# Mutations in a minibinder against a Bifidobacterium mRNA interferase

The starting design is a helical minibinder of 90 residues that rests its second helix, and the segments on either side, against an mRNA interferase from Bifidobacterium.

Target sequence: MNGFRRGDVVAADLDPSSGHEQRKRRYLLVVSNESYNRVCNLTMVCPITSTDNGYPLHAEVHPISPDLQIEGFAQAEQLKALDLKSRNAQLVGYVPQDELDVVLELVMACLV

Starting design: MSEEEAERLIRELKEAFPPRASPLDLLLNAITLYAIVVQGGKEGVGPVELLRDPEARRFVEEARRIAERARTNEEFFDKLLELLREAAGR

Predicted complex (target, then binder):
């Protein structure tokens, strides 16, 4: 199957058109499901920040990754619809289900 | 173009979602399809920011009511398409 799964953590470019010296990559948590991700050109993601701001709509996550130790906070209120292909997204890990469930509840709260 | 894109996506989503989808899945689908119709199907403002617009909020609230009443994913997507056509101002 091509495409990312709900709970995947990807690294992707902030601005794929800006060139390489000012390029920033960000970790993003995929929150849309496989069927959505396969059909739509956009993927719903929450950015992961390393900064603990204490915001109630942030959820601490501990992605499982073979190469990187990633700790941070998924920002549910920063939910984005991004074209991950154009942003050179690469799978780097995934979030355990119990942490993912918390993020999904916060995302739902932001949309209702 | 954007209405044609929404219709194409609805056909594909109906095939991709033969079992029932979760309430969050249906909500994300509705928001995405609305954004395609009114924003052109490219990256735009994020979904939370989009829903600050009262018309977008009204659309999503109606989509949620459709999801509560629909008995199948197919019925949901068919009624969502009708709602999207009204939002597009055709």
């Amino acid at each position: 199957m091509n495409g990312f799964r709900r709970g995947d953590v990807v690294a992707a470019d902030l601005d794929p058109s800006s060139g390489h010296e000012q390029r920033k990559r960000r970790y993003l948590l995929v929150v849309s499901n496989e069927s959505y991700n396969r059909v739509c050109n956009l993927t719903m993601v929450c950015p992961i920040t390393s900064t603990d701001n204490g915001y109630p709509l942030h959820a601490e996550v501990h992605p499982i990754s073979p190469d990187l130790q990633i700790e941070g906070f998924a920002q549910a209120e920063q939910l984005k619809a991004l074209d991950l292909k154009s942003r050179n997204a690469q799978l780097v890990g995934y979030v355990p289900q119990d942490e993912l469930d918390v993020v999904l509840e916060l995302v739902m709260a932001c949309l209702v | 173009m954007s209405e044609e894109e929404a219709e194409r996506l609805i056909r594909e989503l109906k095939e991709a979602f033969p079992p029932r989808a979760s309430p969050l899945d249906l909500l994300l689908n509705a928001i995405t399809l609305y954004a395609i119709v009114v924003q052109g199907g490219k990256e735009g403002v994020g979904p939370v920011e989009l829903l600050r617009d009262p018309e977008a909020r009204r659309f999503v609230e109606e989509a949620r009511r459709i999801a509560e009443r629909a008995r199948t994913n197919e019925e949901f997507f068919d009624k969502l398409l009708e709602l999207l056509r009204e939002a597009a101002g055709r």

Every structure and outcome here is computed, so each is a plausible estimate and not a measurement.

Binder helix 1 gathers Leu9, Glu12 and Leu13 around target Val39. On helix 2, Leu24, Leu27 and Ile31 cover a hydrophobic stretch of target helix formed by Leu104, Met108 and Leu111, while binder Leu28 lies against target Ser32 and Met44. Binder Asp25 forms a salt bridge with target Arg6, and binder Thr32 hydrogen bonds to target Tyr36. Further along, binder Glu43 pairs with target Arg87, and helix 3 begins against the target's strands.

Each step is compared with the reference, the best design up to that point.

## 1. P47M

Computed against the starting design, P47M is about flat for binding. Binder Pro47, early in helix 3, rests on target Met44, Leu79 and Lys80. Methionine gives up Lys80 but adds a backbone hydrogen bond with Leu79, plausibly through the amide hydrogen that proline lacks. The gains and losses may cancel, and proline stays.

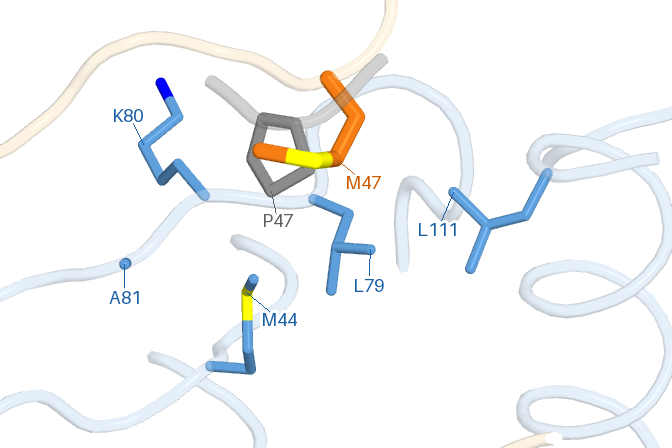
P47M, with the old side chain in gray, the new one in orange, and target Met44, Leu79, Lys80, Ala81 and Leu111 in blue. Only one of the repeated predictions is pictured each time, with dashes for its possible hydrogen bonds; some don't hold up in repeat predictions, and the text doesn't count them.

## 2. L24Y and D25W

For L24Y with D25W, the predicted outcome is a large loss of affinity. In the reference, binder Leu24 covers target Leu104 and Met108, and binder Asp25 bonds to target Arg6 and Asn33. The variant cannot be placed reliably, so its contacts are unknown. Losing the salt bridge and crowding helix 2 with aromatic rings are both possible causes. Neither mutation is kept.

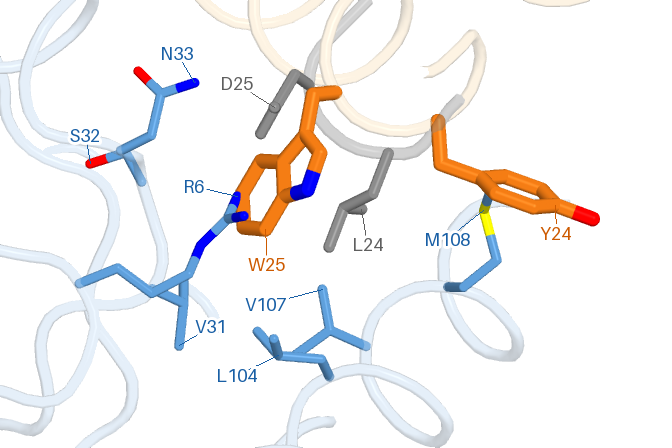
L24Y and D25W laid onto the reference pose, with target Arg6, Asn33, Leu104 and Met108.

## 3. N29V

As a result of N29V, predicted affinity rises sharply. Binder position 29, on helix 2, only grazes target Tyr36 with either side chain, so direct contact does not explain the gain. Elsewhere, binder Phe17 reaches target Tyr36, binder Val48 meets target Glu77, and binder Val45 makes a backbone hydrogen bond with target Ala81. A nonpolar side chain here may help the binder settle as a whole. This variant becomes the reference.

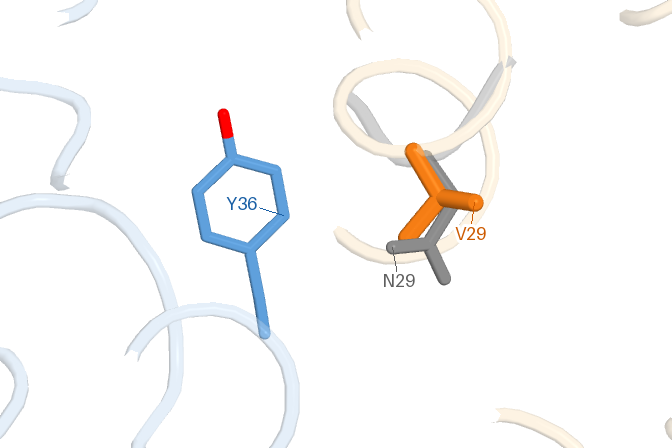
N29V beside target Tyr36.

## 4. T32V and G46K

Within the binder, the T32V and G46K changes decrease modelled affinity. Valine at 32 still lies against target Tyr36 but has no hydroxyl to hydrogen bond with it. Binder Gly46, a loop residue that brushes target Leu79, becomes a lysine pressed close to target Lys80. The lost bond, the neighboring positive charges or both could be responsible. The reference stands.

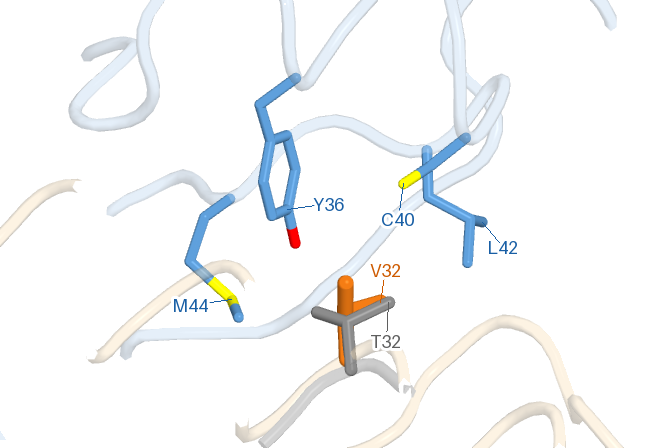
T32V among target Tyr36, Cys40, Leu42 and Met44.

## 5. E3M and P23N

The E3M and P23N substitutions are predicted to enhance affinity. Binder position 3, on helix 1, has no lasting target contact in either form. On helix 2, Asn23 lightly touches target Met108, where proline had no steady partner. Further off, binder Leu9 gains contact with target Val39, and binder Lys42 with target Leu42 and the Cys40 backbone. The benefit looks indirect and cannot be assigned to one mutation. Both enter the reference.

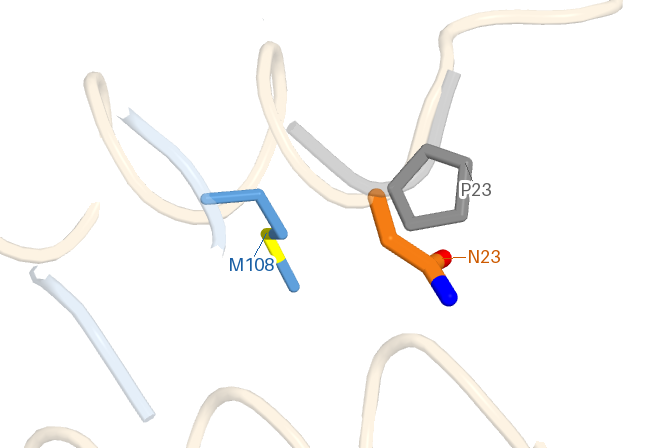
P23N near target Met108.

## 6. I31D and E49Q

With I31D and E49Q, binding drops in the model. Binder Ile31 sits against target Leu111, whereas aspartate leaves that residue and only skims target Met44. On binder helix 3, Gln49 loses the faint contacts that glutamate made with target Gln78 and Lys80. A carboxylate in hydrophobic surroundings is a likely cost, though the two effects are not separated. Both mutations are dropped.

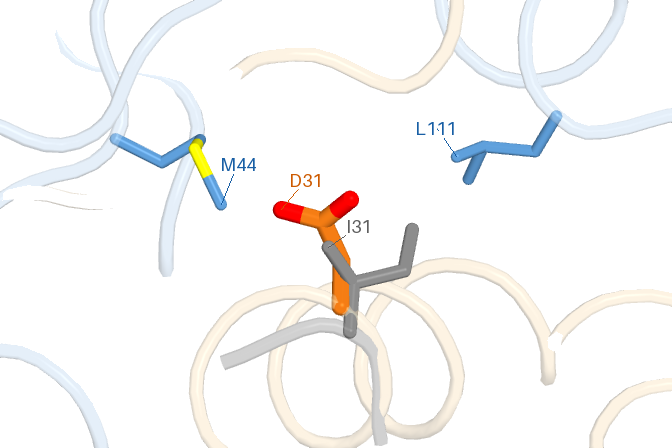
I31D with target Met44 and Leu111.

## 7. P18H

Compared with the reference, P18H is computed to leave binding about level. Binder Pro18, in the loop after helix 1, lies just within reach of target Asn33 and Ser35, and histidine holds on to neither. Binder Arg64 gains contact with target Val112, while binder Lys42 loses its bond to target Cys40. Position 18 appears peripheral, and proline is retained.

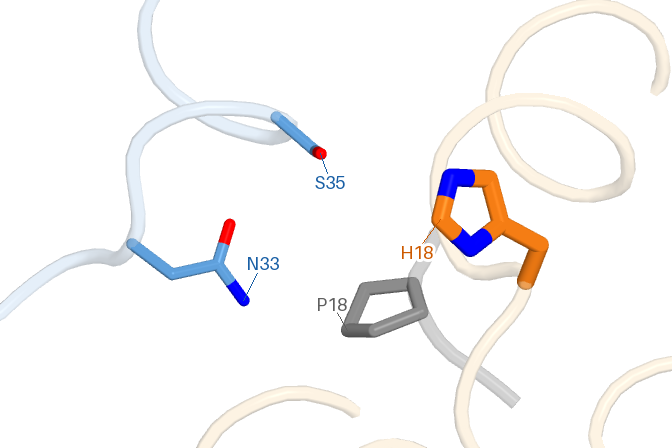
P18H near target Asn33 and Ser35.

## 8. V29G and V48I

This step pairs V29G with V48I, and the prediction is a large loss of affinity. Binder Ile48 keeps valine's contacts with target Glu77 and Cys110 and adds Leu79. Binder position 29 remains marginal to target Tyr36, while binder Phe17 and Leu24 lose target Asn33 and Val107, respectively. Glycine tends to destabilize helices, and step 3 suggests that position 29 is sensitive, but crowding by isoleucine cannot be excluded. Both valines stay.

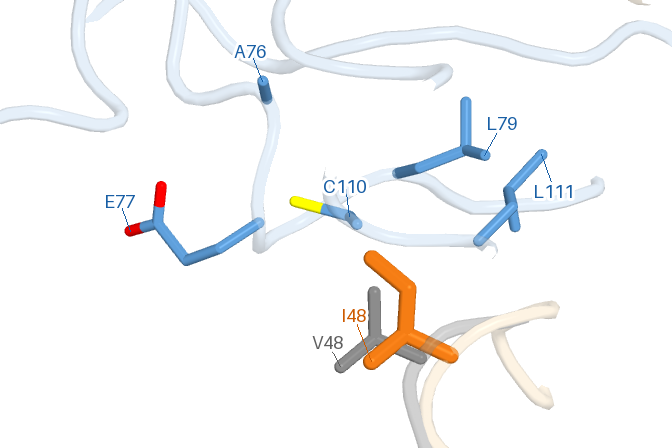
V48I with target Glu77, Leu79, Cys110 and their neighbors.

## 9. N23H

As a result of N23H, affinity is expected to be neither gained nor lost to any real degree. Histidine, like asparagine, makes only glancing contact with target Met108, and the other contacts are unchanged. This spot on binder helix 2 seems to accept either polar side chain. The reference keeps Asn23.

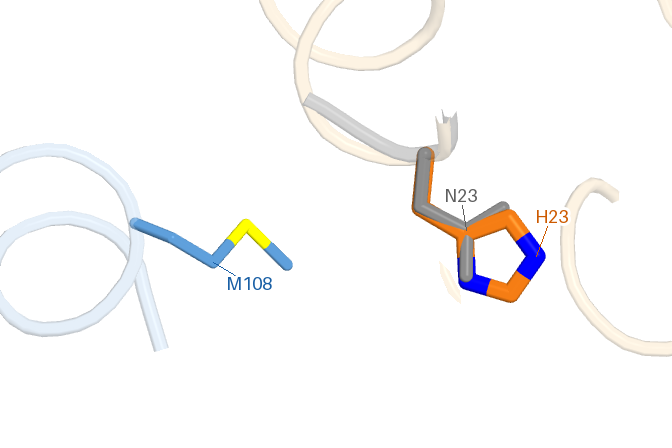
N23H beside target Met108.

## 10. I31V and V45L

The I31V and V45L changes hardly alter the binder's predicted affinity. The shorter Val31 no longer reaches target Leu111. In the binder's loop, Leu45 preserves the backbone hydrogen bond with target Ala81 and also packs against it. One contact may offset the other, or neither may matter much. The contrast with step 6 hints that losing Leu111 contact is not the whole problem there. Neither mutation is carried forward.

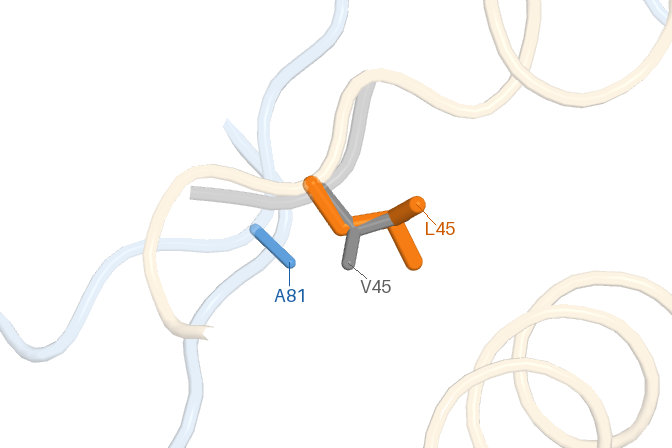
V45L next to target Ala81.

## 11. L28E and E49D

The L28E and E49D substitutions greatly reduce computed affinity. Binder Glu28 still lies on target Ser32 and Met44, as leucine did, and adds a salt bridge with target Arg6. Binder Asp49 loses the light contacts with target Gln78 and Lys80. Stripping water from a charge in the middle of the interface probably costs more than the salt bridge returns, although E49D may contribute. The reference is unchanged.

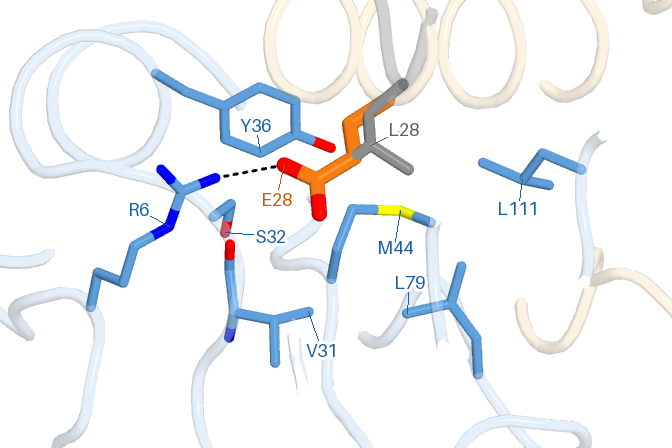
L28E among target Arg6, Ser32, Tyr36, Met44 and Leu111.

## 12. E12Y and P18Y

When E12Y and P18Y are tried, modelled binding falls. Binder Tyr12 rests on target Val39, as glutamate did, and binder Tyr18 loses proline's slight contact with target Asn33 and Ser35. Neither ring finds a new partner. Elsewhere, binder Leu24 slips from target Val107, and binder Lys42 from target Cys40 and Leu42. The local contacts offer no clear explanation, and both mutations are set aside.

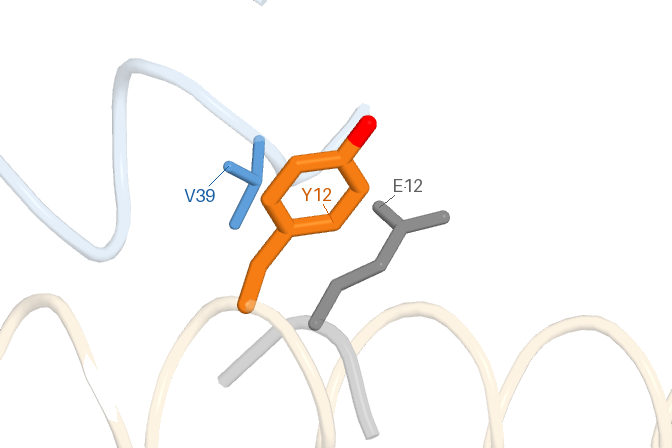
E12Y beside target Val39.

## 13. L13Y

Computed against the reference, L13Y is negative for binding. On binder helix 1, tyrosine keeps leucine's contact with target Val39 and extends to target Tyr36. However, binder Phe17, about a turn away, loses both target Asn33 and Tyr36. The larger ring may make its new contact by displacing this neighbor. Leucine stays.

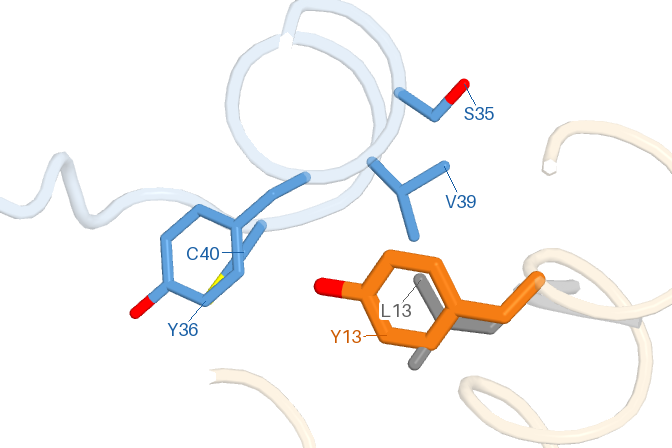
L13Y with target Ser35, Tyr36, Val39 and Cys40.

## 14. A16Q and L28I

For A16Q with L28I, the predicted outcome is essentially no change in affinity. Binder Gln16 retains the backbone hydrogen bond to target Ser35, adds a hydrogen bond to target Arg38 and touches Val39. Binder Ile28 keeps target Ser32 and Met44 and adds Tyr36. Meanwhile, binder Asp25 and Lys42 lose their hydrogen bonds to target Asn33 and Cys40, which may balance the additions. Neither mutation is adopted.

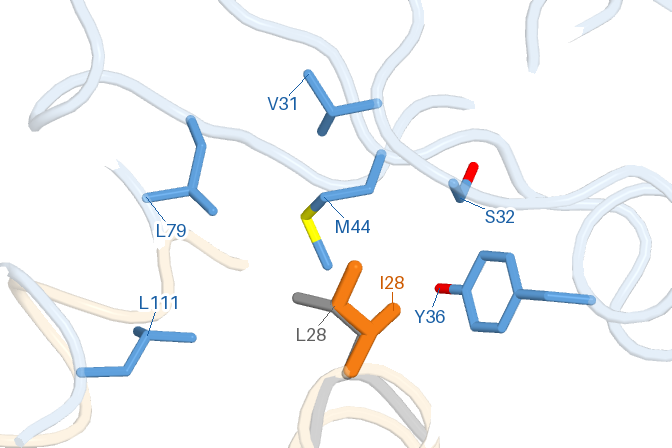
L28I among target Ser32, Tyr36, Met44 and nearby residues.

## 15. L24K and L51F

As a result of L24K and L51F, much of the predicted affinity is lost. Binder Leu24 spans target Leu104, Val107 and Met108, of which lysine keeps only Met108. On binder helix 3, Phe51 gives up leucine's contact with target Leu111 and scarcely reaches Cys110. Both mutations reduce coverage of the same hydrophobic target helix, one perhaps through charge and the other through shape. Both leucines are retained.

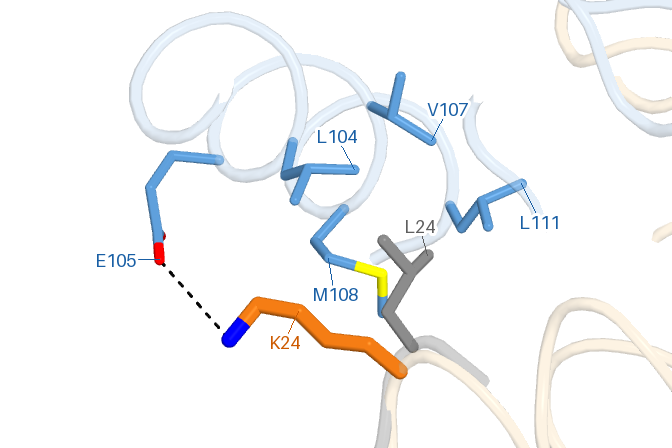
L24K facing target Leu104, Glu105, Val107, Met108 and Leu111.

## 16. M1S and K42A

Within the binder, the M1S and K42A changes increase predicted affinity. The binder's first residue has no stable target contact before or after. In the loop after helix 2, binder Lys42 bonds to the target's Cys40 backbone and leans on its Leu42, whereas alanine only brushes target Leu42 and Ala81. The contacts therefore do not explain the gain. Removing a flexible, charged side chain may ease the loop's fit, but neither mutation is tested alone. Both are kept.

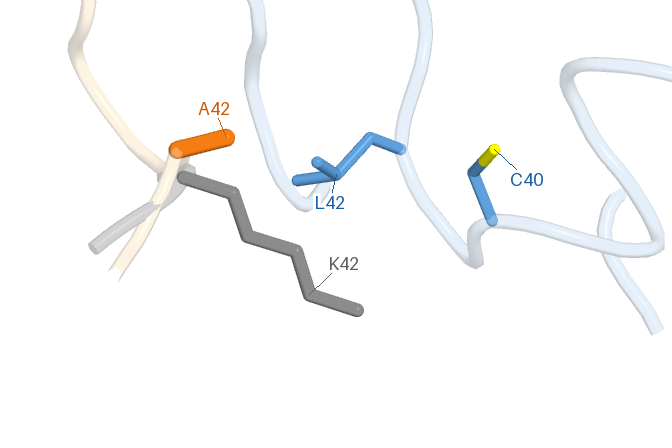
K42A near target Cys40 and Leu42.

## The best design

The design from step 16 ranks highest, with predicted binding far better than that of the start. It carries M1S, E3M, P23N, N29V and K42A, and its interface is modelled with confidence.

Final sequence: SSMEEAERLIRELKEAFPPRASNLDLLLVAITLYAIVVQGGAEGVGPVELLRDPEARRFVEEARRIAERARTNEEFFDKLLELLREAAGR

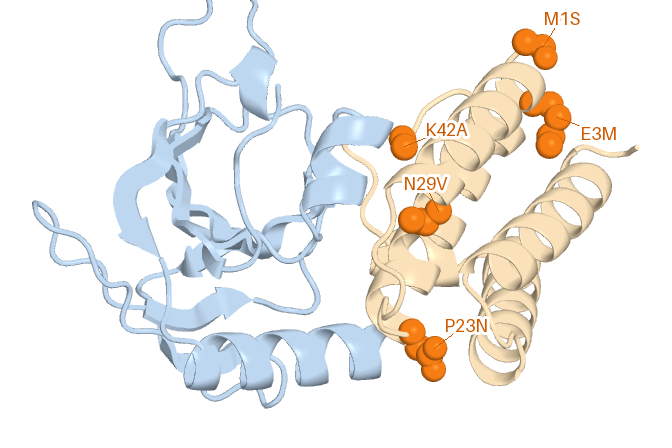
The final complex, with the target in pale blue, the binder in pale orange and the side chains that differ from the start as orange spheres.

## What this target wants from a binder

The predictions favor aliphatic side chains at the center of the interface. Binder Leu24, Leu27, Ile31 and Leu51 cover the target helix from Leu104 to Leu111, binder Leu28 meets target Met44, and binder Leu13 and Phe17 fit against target Val39 and Tyr36. Variants with conservative swaps at binder positions 28 and 31 hold level.

Around this center, the favored design keeps acidic binder residues at 25 and 43 for target Arg6 and Arg87, a hydroxyl at 32 for target Tyr36, and backbone pairing from binder Gly44 and Val45 to target Ala81. Positions with little direct contact also count. Valine at binder position 29 has the clearest support, while Asn23 and Ala42 are favored only as parts of paired mutations.

The predictions disfavor variants with a charge at binder position 24, 28 or 31, large rings at 13 or at 24 and 25, glycine at 29, or a lysine beside target Lys80. Apart from L13Y, these warnings are inferred from paired mutations. Added contacts alone are a poor guide to predicted affinity, which seems to depend more on each side chain suiting its surroundings.